Nanobody variants against an SLH domain-containing protein

The binder covers a largely helical surface of an SLH domain-containing protein from Bacillota, where leucine, valine and alanine side chains are bordered by loops and charged residues. It is a 121-residue nanobody. All structures and binding outcomes here come from computation, and none has been measured.

Target sequence: MFAVFATRPLPPLADIAGHWGRDSIRTLAGMGIVSGFPDGNFKPNAGVTRAEFVSMLTRALGLSANPGAAAKFRDVDGWAQGPIGAAMEAGIIAGYADYTFDGTRRITRAEMAVILQRVLAKVLVSVTRTAEAEFADVKTFPAWAADGIRAASRAGLVRGFHDRTFRPDNTTTRAETAAMLYRLIAER

Starting nanobody: QVQLVESGGGLVQAGGSLRLSCAASGYNFRIIPMGWFRQAPGKEREGVAAMMGGTGVTLYADSVKGRFTISRDKGKNTVYLQMDSLKPEDTATYYCAALVVIPGVPLELQWGQGTQVTVSS

Backbone model:
Amino acid sequence: MFAVFATRPLPPLADIAGHWGRDSIRTLAGMGIVSGFPDGNFKPNAGVTRAEFVSMLTRALGLSANPGAAAKFRDVDGWAQGPIGAAMEAGIIAGYADYTFDGTRRITRAEMAVILQRVLAKVLVSVTRTAEAEFADVKTFPAWAADGIRAASRAGLVRGFHDRTFRPDNTTTRAETAAMLYRLIAER
Amino acid sequence: QVQLVESGGGLVQAGGSLRLSCAASGYNFRIIPMGWFRQAPGKEREGVAAMMGGTGVTLYADSVKGRFTISRDKGKNTVYLQMDSLKPEDTATYYCAALVVIPGVPLELQWGQGTQVTVSS
């Protein structure tokens, strides 16, 4: 299922009118970074697959499709080759040791944070701030994601829930993705 | 294409201050973070300070925390590095860098040409 990537006017997204993510979603849709479905809905609370997340991220970053770079993955084909290859060439994603990407699985918030850390590492000053407040659920952070969660939070790209938890194992929703991408690129 | 132009370097006595500027120019681009790196002779280039374009969050290397302040002009693609309480160890060529999003161009850091800062003892 492919999102429409056109910059042409699209019908208003019916199911975001009262949603907390409405303004981020509308802005990114107008930029062609995210799209609704053919039924006129955005589905803001639906989970995002790993391939869909990377596709939206590569559009937000303006990366050129590079299906050839995705050829090393034995489970990446079709529409996903372009964006996954672009992200591979840019160094912001990595596959698994068995040469799979697992693009149809829902992405978790921990995985999102690690990918964002790689984007940040392209430019960053590593700033150590050891005295900052931690999330209430820091003990649940997988070791492979803990630094990425801290880095993405420090950069203001991801936020916790109002109970001060990050919830690393939750699937990332489409609205959460849009809000994060908006924070990443919006200066206008 | 996008160009980054640094200014404000020079010679200063230890304990003194300098203010560096970096102006980004061009069209059809977005800046995600913009910041400052430095390279002393014989050393690797290191990050000094950065500012996220979307959130405005600032990040500093431990070696400059509390002494340097990054800021930007509202509505302009210009960032500044205010450097206070300078030490001889701060002597380096200072580079402006930005992660610039240009449609159809691979994601790469854009670099300025550098400006020399020399702190005398």
């Amino acid at each position: 299922m492919f999102a429409v990537f056109a910059t042409r006017p699209l019908p208003p997204l019916a199911d975001i009118a009262g949603h907390w993510g409405r303004d981020s979603i509308r802005t990114l849709a107008g930029m062609g970074i995210v799209s609704g479905f053919p039924d006129g809905n955005f589905k803001p609370n639906a989970g995002v697959t790993r391939a869909e997340f990377v596709s939206m991220l590569t559009r937000a970053l303006g990366l050129s499709a590079n299906p050839g770079a995705a050829a090393k993955f034995r489970d990446v084909d079709g529409w996903a080759q372009g964006p996954i290859g672009a992200a591979m060439e840019a160094g912001i994603i990595a596959g698994y040791a068995d040469y799979t990407f697992d693009g149809t699985r829902r992405i978790t918030r921990a995985e999102m944070a690690v990918i964002l850390q790689r984007v940040l590492a392209k430019v960053l000053v590593s700033v150590t701030r050891t005295a900052e407040a931690e999330f209430a659920d820091v003990k649940t952070f997988p070791a492979w994601a803990a630094d990425g969660i801290r880095a993405a939070s420090r950069a203001g790209l991801v936020r916790g829930f109002h109970d001060r938890t990050f919830r690393p194992d939750n699937t990332t929703t489409r609205a959460e993705t849009a809000a994060m991408l908006y924070r990443l690129i919006a200066e206008r | 294409q996008v160009q980054l132009v640094e200014s404000g370097g020079g010679l200063v006595q230890a304990g003194g201050s300098l203010r560096l500027s970096c102006a980004a120019s061009g069209y059809n681009f977005r800046i995600i973070p913009m910041g400052w790196f430095r390279q002393a002779p014989g050393k690797e280039r290191e990050g000094v300070a950065a500012m996220m374009g979307g959130t405005g969050v600032t990040l500093y290397a431990d070696s400059v925390k509390g002494r340097f302040t990054i800021s930007r002009d509202k509505g302009k693609n210009t960032v500044y590095l205010q450097m206070d309480s300078l030490k001889p160890e701060d002597t380096a060529t200072y580079y402006c860098a930005a992660l610039v999003v240009i449609p159809g161009v691979p994601l790469e850091l854009q670099w300025g040409q550098g400006t020399q800062v020399t702190v005398s003892s």

Residues are numbered sequentially along each chain, not by an antibody scheme. At the start, the binder's CDR1 meets target Ala60, Val123 and Leu184. CDR2 lies over target Leu120, Leu124, Val127, Ala155, Gly156 and Arg183, while CDR3 reaches Leu61, Ser64, Val119, Lys122 and Val123. In the framework, Phe37 rests on target Val123 and Arg72 forms a salt bridge with target Glu187.

Every replacement is in the binder. Each variant is built on and compared with the working design, the best one so far, beginning with the starting nanobody.

Variant 1. Gly54→Asp underperforms in silico. This CDR2 glycine only grazes target Arg183, Ala186 and Glu187, and with aspartate the nanobody cannot be placed reliably. The new side chain may crowd the site or repel Glu187.

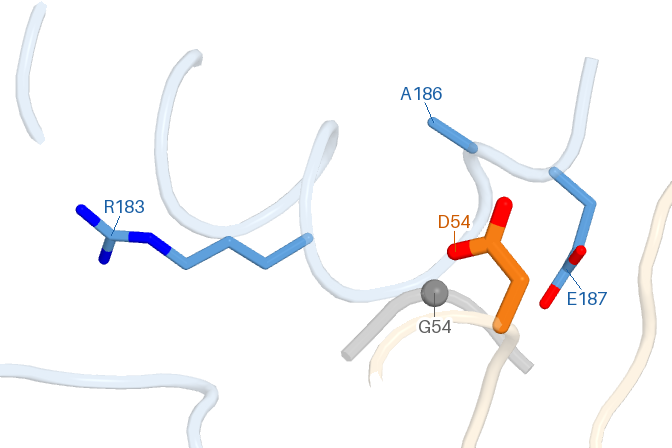
Gly54→Asp overlaid on the earlier pose near target Arg183, Ala186 and Glu187, with the old residue gray, the new one orange and the target blue. Here and below, any dashes link polar atoms that lie close in one sampled model; some don't hold up in repeat predictions, and the text doesn't count them.

Variant 2. Thr55→Val with Leu109→Ile is predicted to impair binding. Thr55 in CDR2 hydrogen-bonds to the backbone of target Ala155 and rests on Gly156 and Arg183, while Leu109 in CDR3 lies against target Lys122 and Val123. No dependable pose emerges. Valine lacks threonine's hydroxyl, a plausible cost, but either replacement could be responsible.

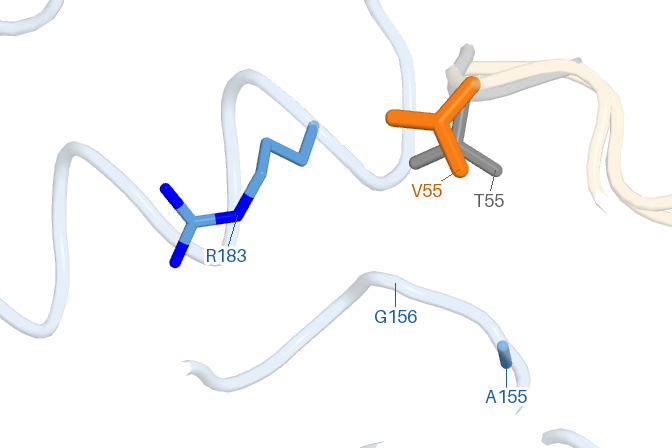
Thr55→Val beside target Ala155, Gly156 and Arg183.

Variant 3. Leu107→Gln and Leu109→Val together underperform in silico, leaving the binding geometry uncertain. Leu107 in CDR3 has no consistent target contact, whereas Leu109 meets target Lys122 and Val123. Both replacements reduce the loop's nonpolar surface, but their effects cannot be separated.

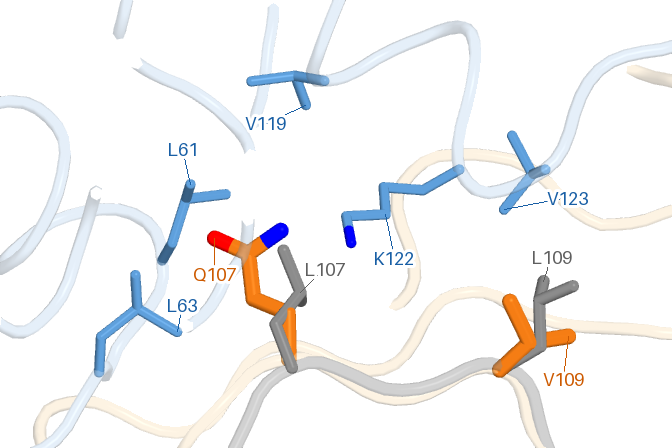
Leu107→Gln and Leu109→Val overlaid on the earlier pose near target Leu61, Lys122 and Val123.

Variant 4. Pro106→Tyr is predicted to impair binding. This CDR3 proline makes no lasting contact with the target, so lost contacts do not explain why the pose becomes unreliable. Its rigid ring may help shape the loop.

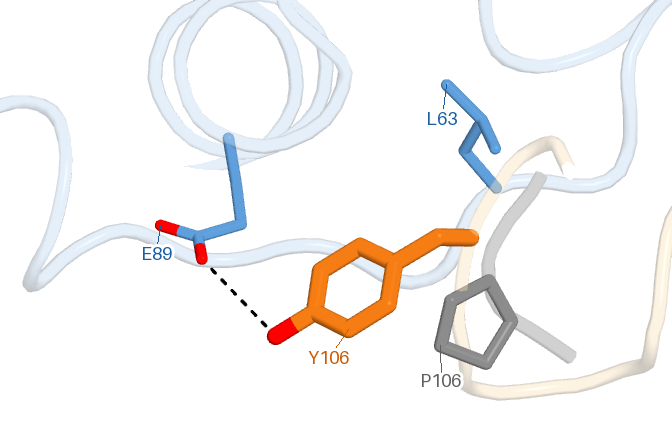
Pro106→Tyr with target Leu63 and Glu89.

Variant 5. Combining Arg30→Glu with Leu59→Phe gives a nanobody that underperforms in silico. Arg30 in CDR1 hydrogen-bonds to the backbone of target Ala60, and Leu59 in CDR2 sits on target Leu124 and Val127. The variant has no well-defined pose. Glutamate cannot donate arginine's hydrogen bond, though the bulk of phenylalanine could also matter.

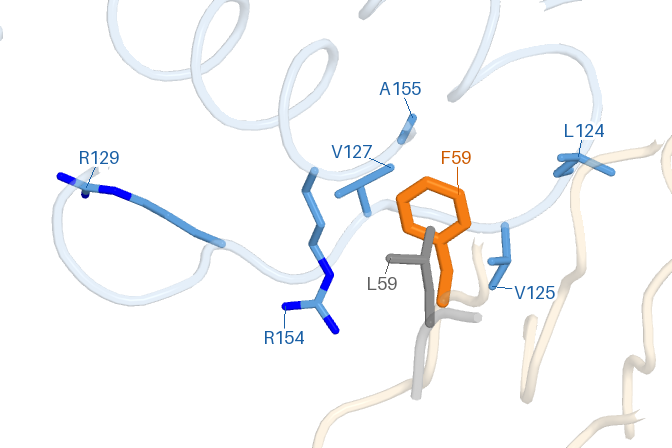
Leu59→Phe among target Leu124, Val127, Arg154 and Ala155.

Variant 6. Arg30→Gln with Leu107→Ile is predicted to impair binding, and the complex cannot be modelled with confidence. Glutamine is a shorter, uncharged donor that may not reproduce arginine's bond to target Ala60. Leu107 has no regular contact to lose, but a contribution from isoleucine cannot be excluded.

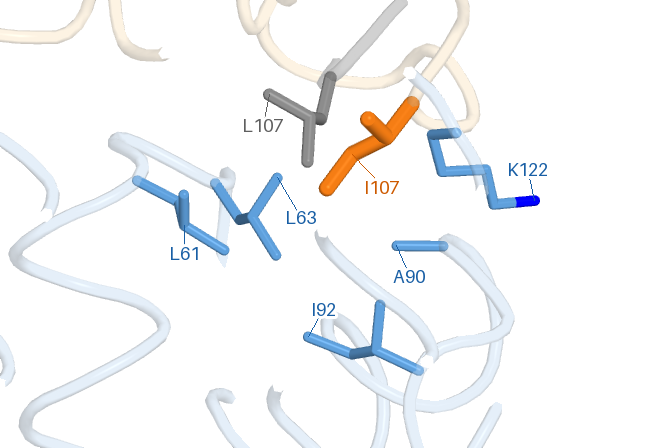
Leu107→Ile near target Leu61, Leu63 and Lys122.

Variant 7. Arg30→Ala underperforms in silico. Alanine has no side-chain donor for the backbone of target Ala60, and no convincing pose is found. This isolated replacement suggests that arginine's reach or charge matters, and that its loss contributes to variants 5 and 6.

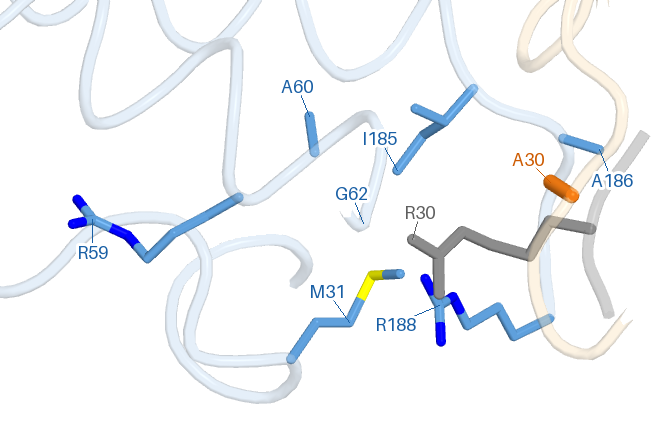
Arg30→Ala near target Arg59, Ala60 and Ile185.

Variant 8. Gly54→Leu is predicted to impair binding. Glycine's light contact with target Arg183, Ala186 and Glu187 gives way to an uncertain pose. Since acidic and nonpolar side chains both fare poorly here, limited space or a need for glycine's backbone flexibility is a likelier explanation than charge.

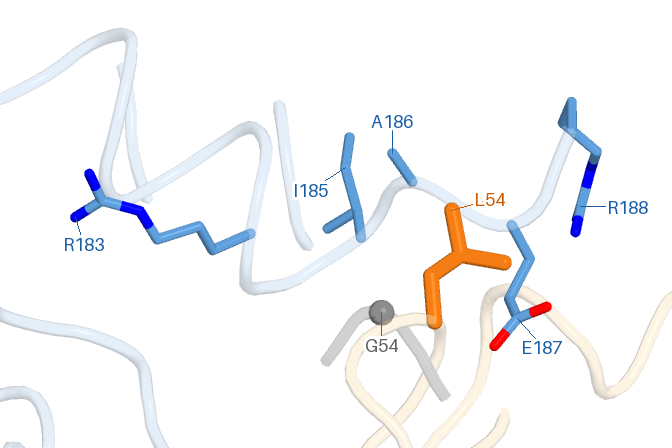
Gly54→Leu overlaid on the earlier pose beside target Arg183, Ala186 and Glu187.

Variant 9. The pair Pro103→Asn and Leu109→Trp underperforms in silico, with no trustworthy placement on the target. Pro103 in CDR3 just brushes target Gly62, and Leu109 rests on target Lys122 and Val123. Removing proline may loosen the loop, tryptophan may be too large, or both.

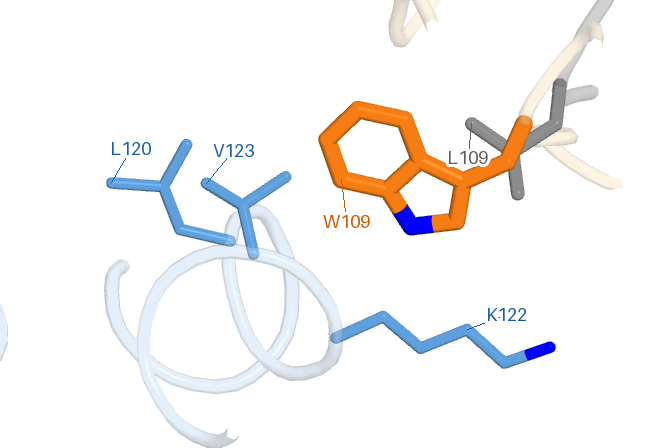
Leu109→Trp beside target Leu120, Lys122 and Val123.

Variant 10. Val101→Ile is predicted to improve binding greatly and is carried into the working design. In CDR3, valine contacts target Leu61; isoleucine keeps that contact and also reaches Ile185. Binder Arg30 now lies against target Glu187, and binder Leu107 against target Leu61 and Lys122. The extra carbon probably fills a nonpolar gap and helps seat the surrounding loops.

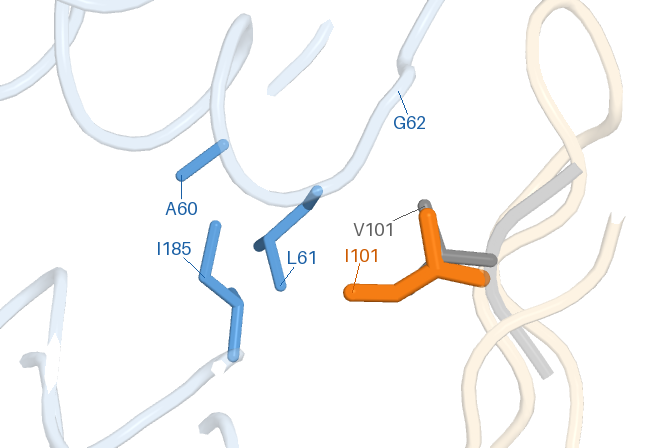
Val101→Ile with target Ala60, Leu61, Gly62 and Ile185.

Variant 11. With Arg30→Phe and Leu109→Tyr, the nanobody underperforms in silico by a wide margin. The aromatic rings replace an arginine lying on target Glu187 and a leucine lying on target Lys122 and Val123, and the pose becomes unreliable. Losing a positive charge beside glutamate may hurt, although neither replacement is isolated.

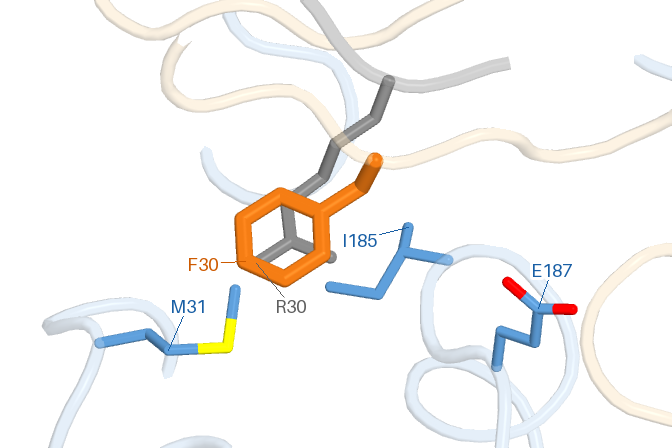
Arg30→Phe near target Met31, Ile185 and Glu187.

Variant 12. Leu99→Val with Pro106→Ile is predicted to impair binding severely. Leu99 in CDR3 covers target Val119, Lys122 and Val123, while Pro106 has no stable contact. No clear binding mode remains. Valine may be too short for this patch, but variant 4 suggests that losing the proline could be costly by itself.

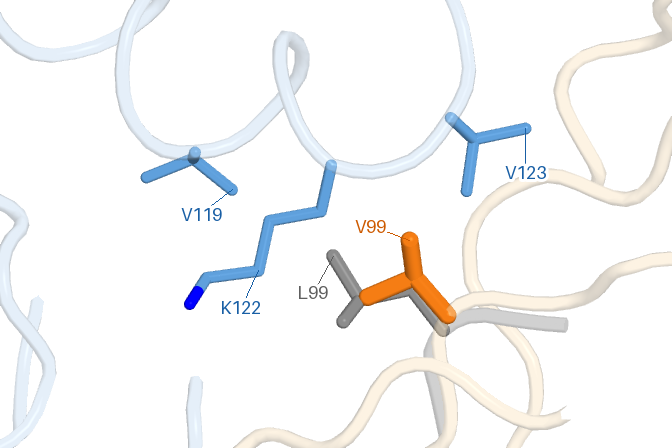
Leu99→Val facing target Val119, Lys122 and Val123.

Variant 13. Gly53→Ser outperforms the working design in silico and is kept. In CDR2, glycine skims target Ala186, Glu187 and Arg188, and serine skims only Ala186 and Arg188. Binder Leu59 also loses its contact with target Val127. These contacts do not explain the gain; serine might steady the loop.

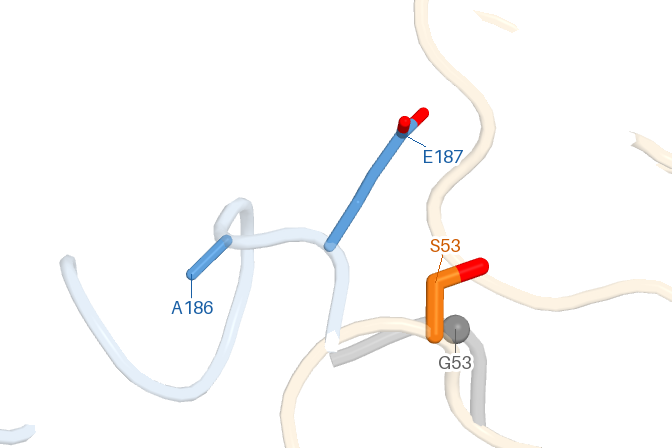
Gly53→Ser beside target Ala186 and Glu187.

Variant 14. Pro33→Leu with Leu109→Ala is predicted to improve binding substantially, and both replacements join the working design. In CDR1, proline contacts target Val123, whereas leucine covers both Val123 and Leu124. Ala109 only grazes target Lys122 and Val123, where leucine made firm contact. The backbone of framework Tyr60 gains a hydrogen bond to target Thr128. Wider nonpolar coverage at 33 and less bulk at 109 may let the nanobody settle better, but neither can be credited alone.

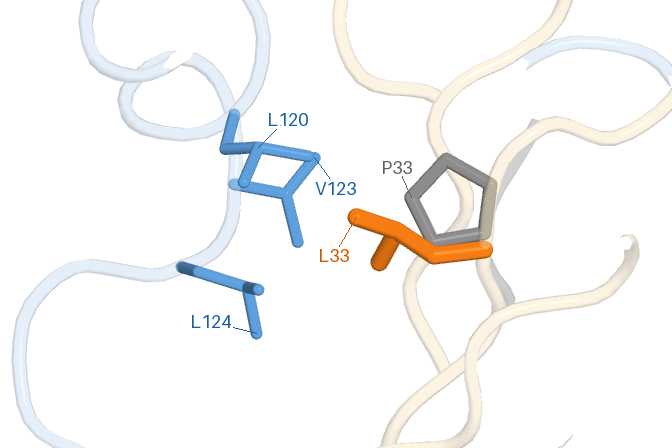
Pro33→Leu with target Leu120, Val123 and Leu124.

Variant 15. Leu33→Val with Ser53→Phe performs about the same in silico, so the working design stands. Valine retains leucine's contacts with target Val123 and Leu124. Where serine only brushes the target's C-terminal residues, Phe53 forms a backbone-to-backbone hydrogen bond with Arg188, and binder Arg72 also bonds to that residue's backbone. Meanwhile, binder Arg30 loses target Glu187 and binder Tyr60 loses its bond to target Thr128. The gains and losses may cancel.

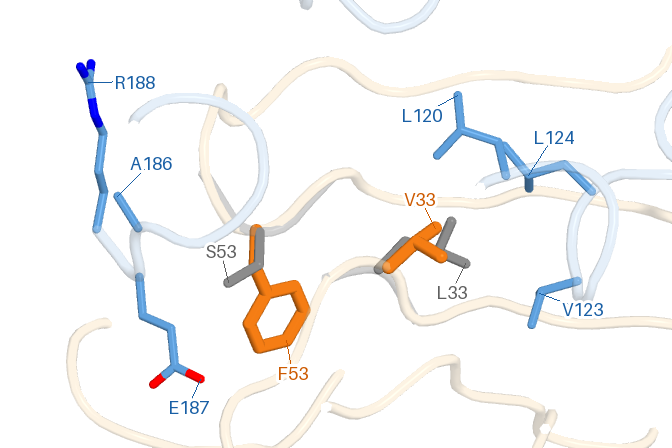
Leu33→Val and Ser53→Phe with target Val123, Leu124, Glu187 and Arg188.

Variant 16. Ile32→Leu plus Leu99→Ile underperforms markedly in silico. Ile32 in CDR1 now only lightly touches target Leu61, Val119 and Leu184, while leucine presses on Leu184 and Ile185. Ile99 keeps target Lys122 and Val123 but exchanges Val119 for Leu120. Binder Ser53 and Arg72 gain hydrogen bonds to the backbone of target Arg188. The added contacts do not account for the decline, which could reflect a poorer fit of either reshaped side chain.

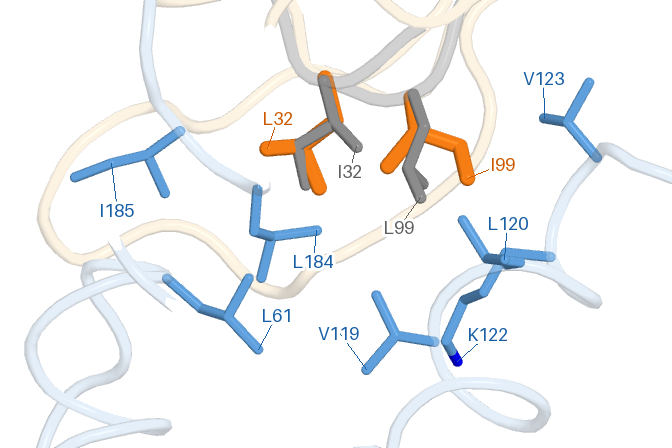
Ile32→Leu and Leu99→Ile among target Val119, Leu120, Lys122, Val123, Leu184 and Ile185.

Variant 17. Ile32→Trp is predicted to impair binding sharply. Tryptophan turns isoleucine's light touch into firm contact with target Val119, Leu120 and Leu184. However, binder Arg30 loses target Glu187, binder Leu99 loses target Val119, and binder Gly104 loses its backbone hydrogen bond with target Gly62. The large ring probably displaces its neighbors. As in variant 16, tighter contact at 32 accompanies the loss of Val119 from residue 99.

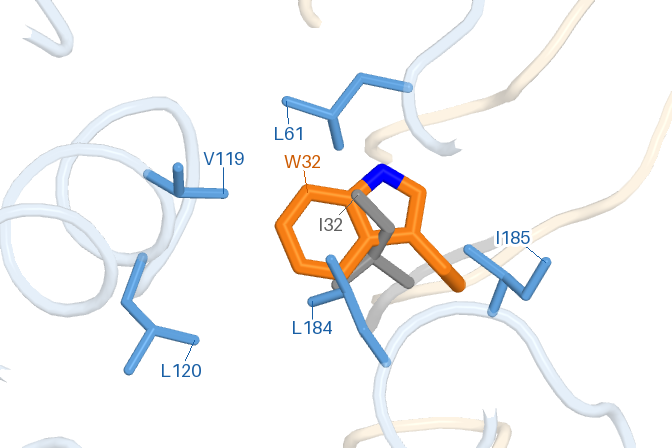
Ile32→Trp among target Leu61, Val119, Leu120 and Leu184.

Variant 18. Met52→Ile leaves predicted binding essentially unchanged and is not adopted. This CDR2 methionine spans target Leu120, Ala155 and Leu157, whereas the shorter, branched isoleucine keeps only Ala155. The longer reach appears dispensable here.

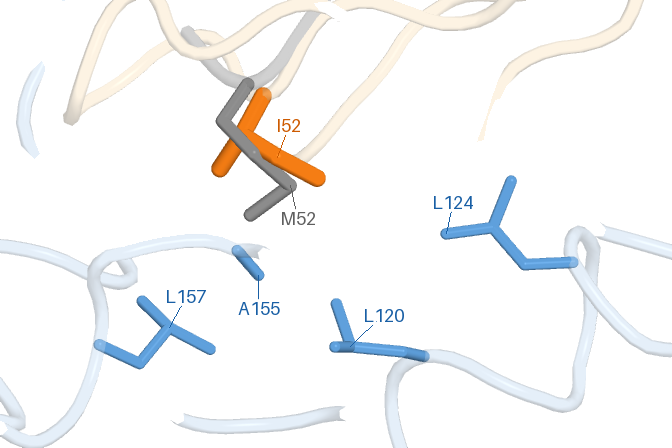
Met52→Ile with target Leu120, Leu124, Ala155 and Leu157.

The best design overall is variant 14, carrying Pro33→Leu, Gly53→Ser, Val101→Ile and Leu109→Ala. It far outperforms the starting nanobody in silico, and its interface is modelled with confidence.

Final nanobody: QVQLVESGGGLVQAGGSLRLSCAASGYNFRIILMGWFRQAPGKEREGVAAMMSGTGVTLYADSVKGRFTISRDKGKNTVYLQMDSLKPEDTATYYCAALVIIPGVPLEAQWGQGTQVTVSS

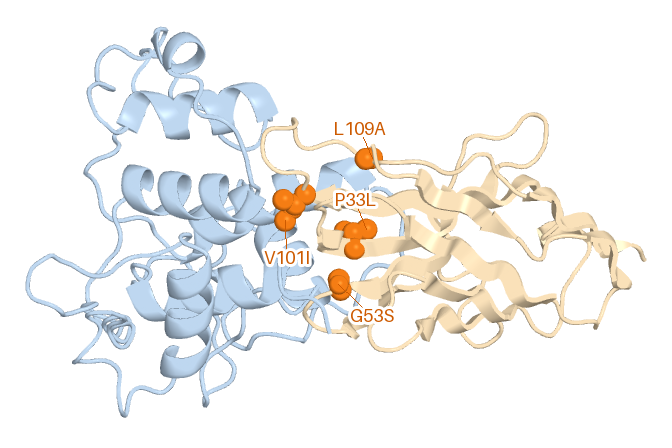
The whole final complex, with the target pale blue, the binder pale orange and the side chains that differ from the start as orange spheres.

The predictions favor medium-sized aliphatic side chains over this target's nonpolar patches. The clearest case is binder Ile101, which bridges target Leu61 and Ile185. Leucine or valine at binder position 33 covers target Val123 and Leu124, Leu99 covers target Val119, Lys122 and Val123, and Leu107 lies on target Leu61 and Lys122. Methionine and isoleucine serve about equally at 52, over target Ala155. Alanine at 109 is favored in combination with Leu33.

Around these patches, the modelled interface relies on hydrogen bonds to the target's backbone. Binder Arg30 ends up bonding to target Ile185 while lying against Glu187, and binder Thr55 bonds to target Ala155. The backbones of binder Gly54, Tyr60 and Gly104 pair with target Ala186, Thr128 and Gly62, respectively. Serine is preferred to glycine at 53.

The predictions argue against replacing Arg30, Gly54 or Pro106, and against tryptophan at 32. Changes at Thr55 and Leu99, and aromatic rings at 109, also look unfavorable, though they appear only in paired replacements. Extra contact is most promising where it leaves neighboring contacts in place.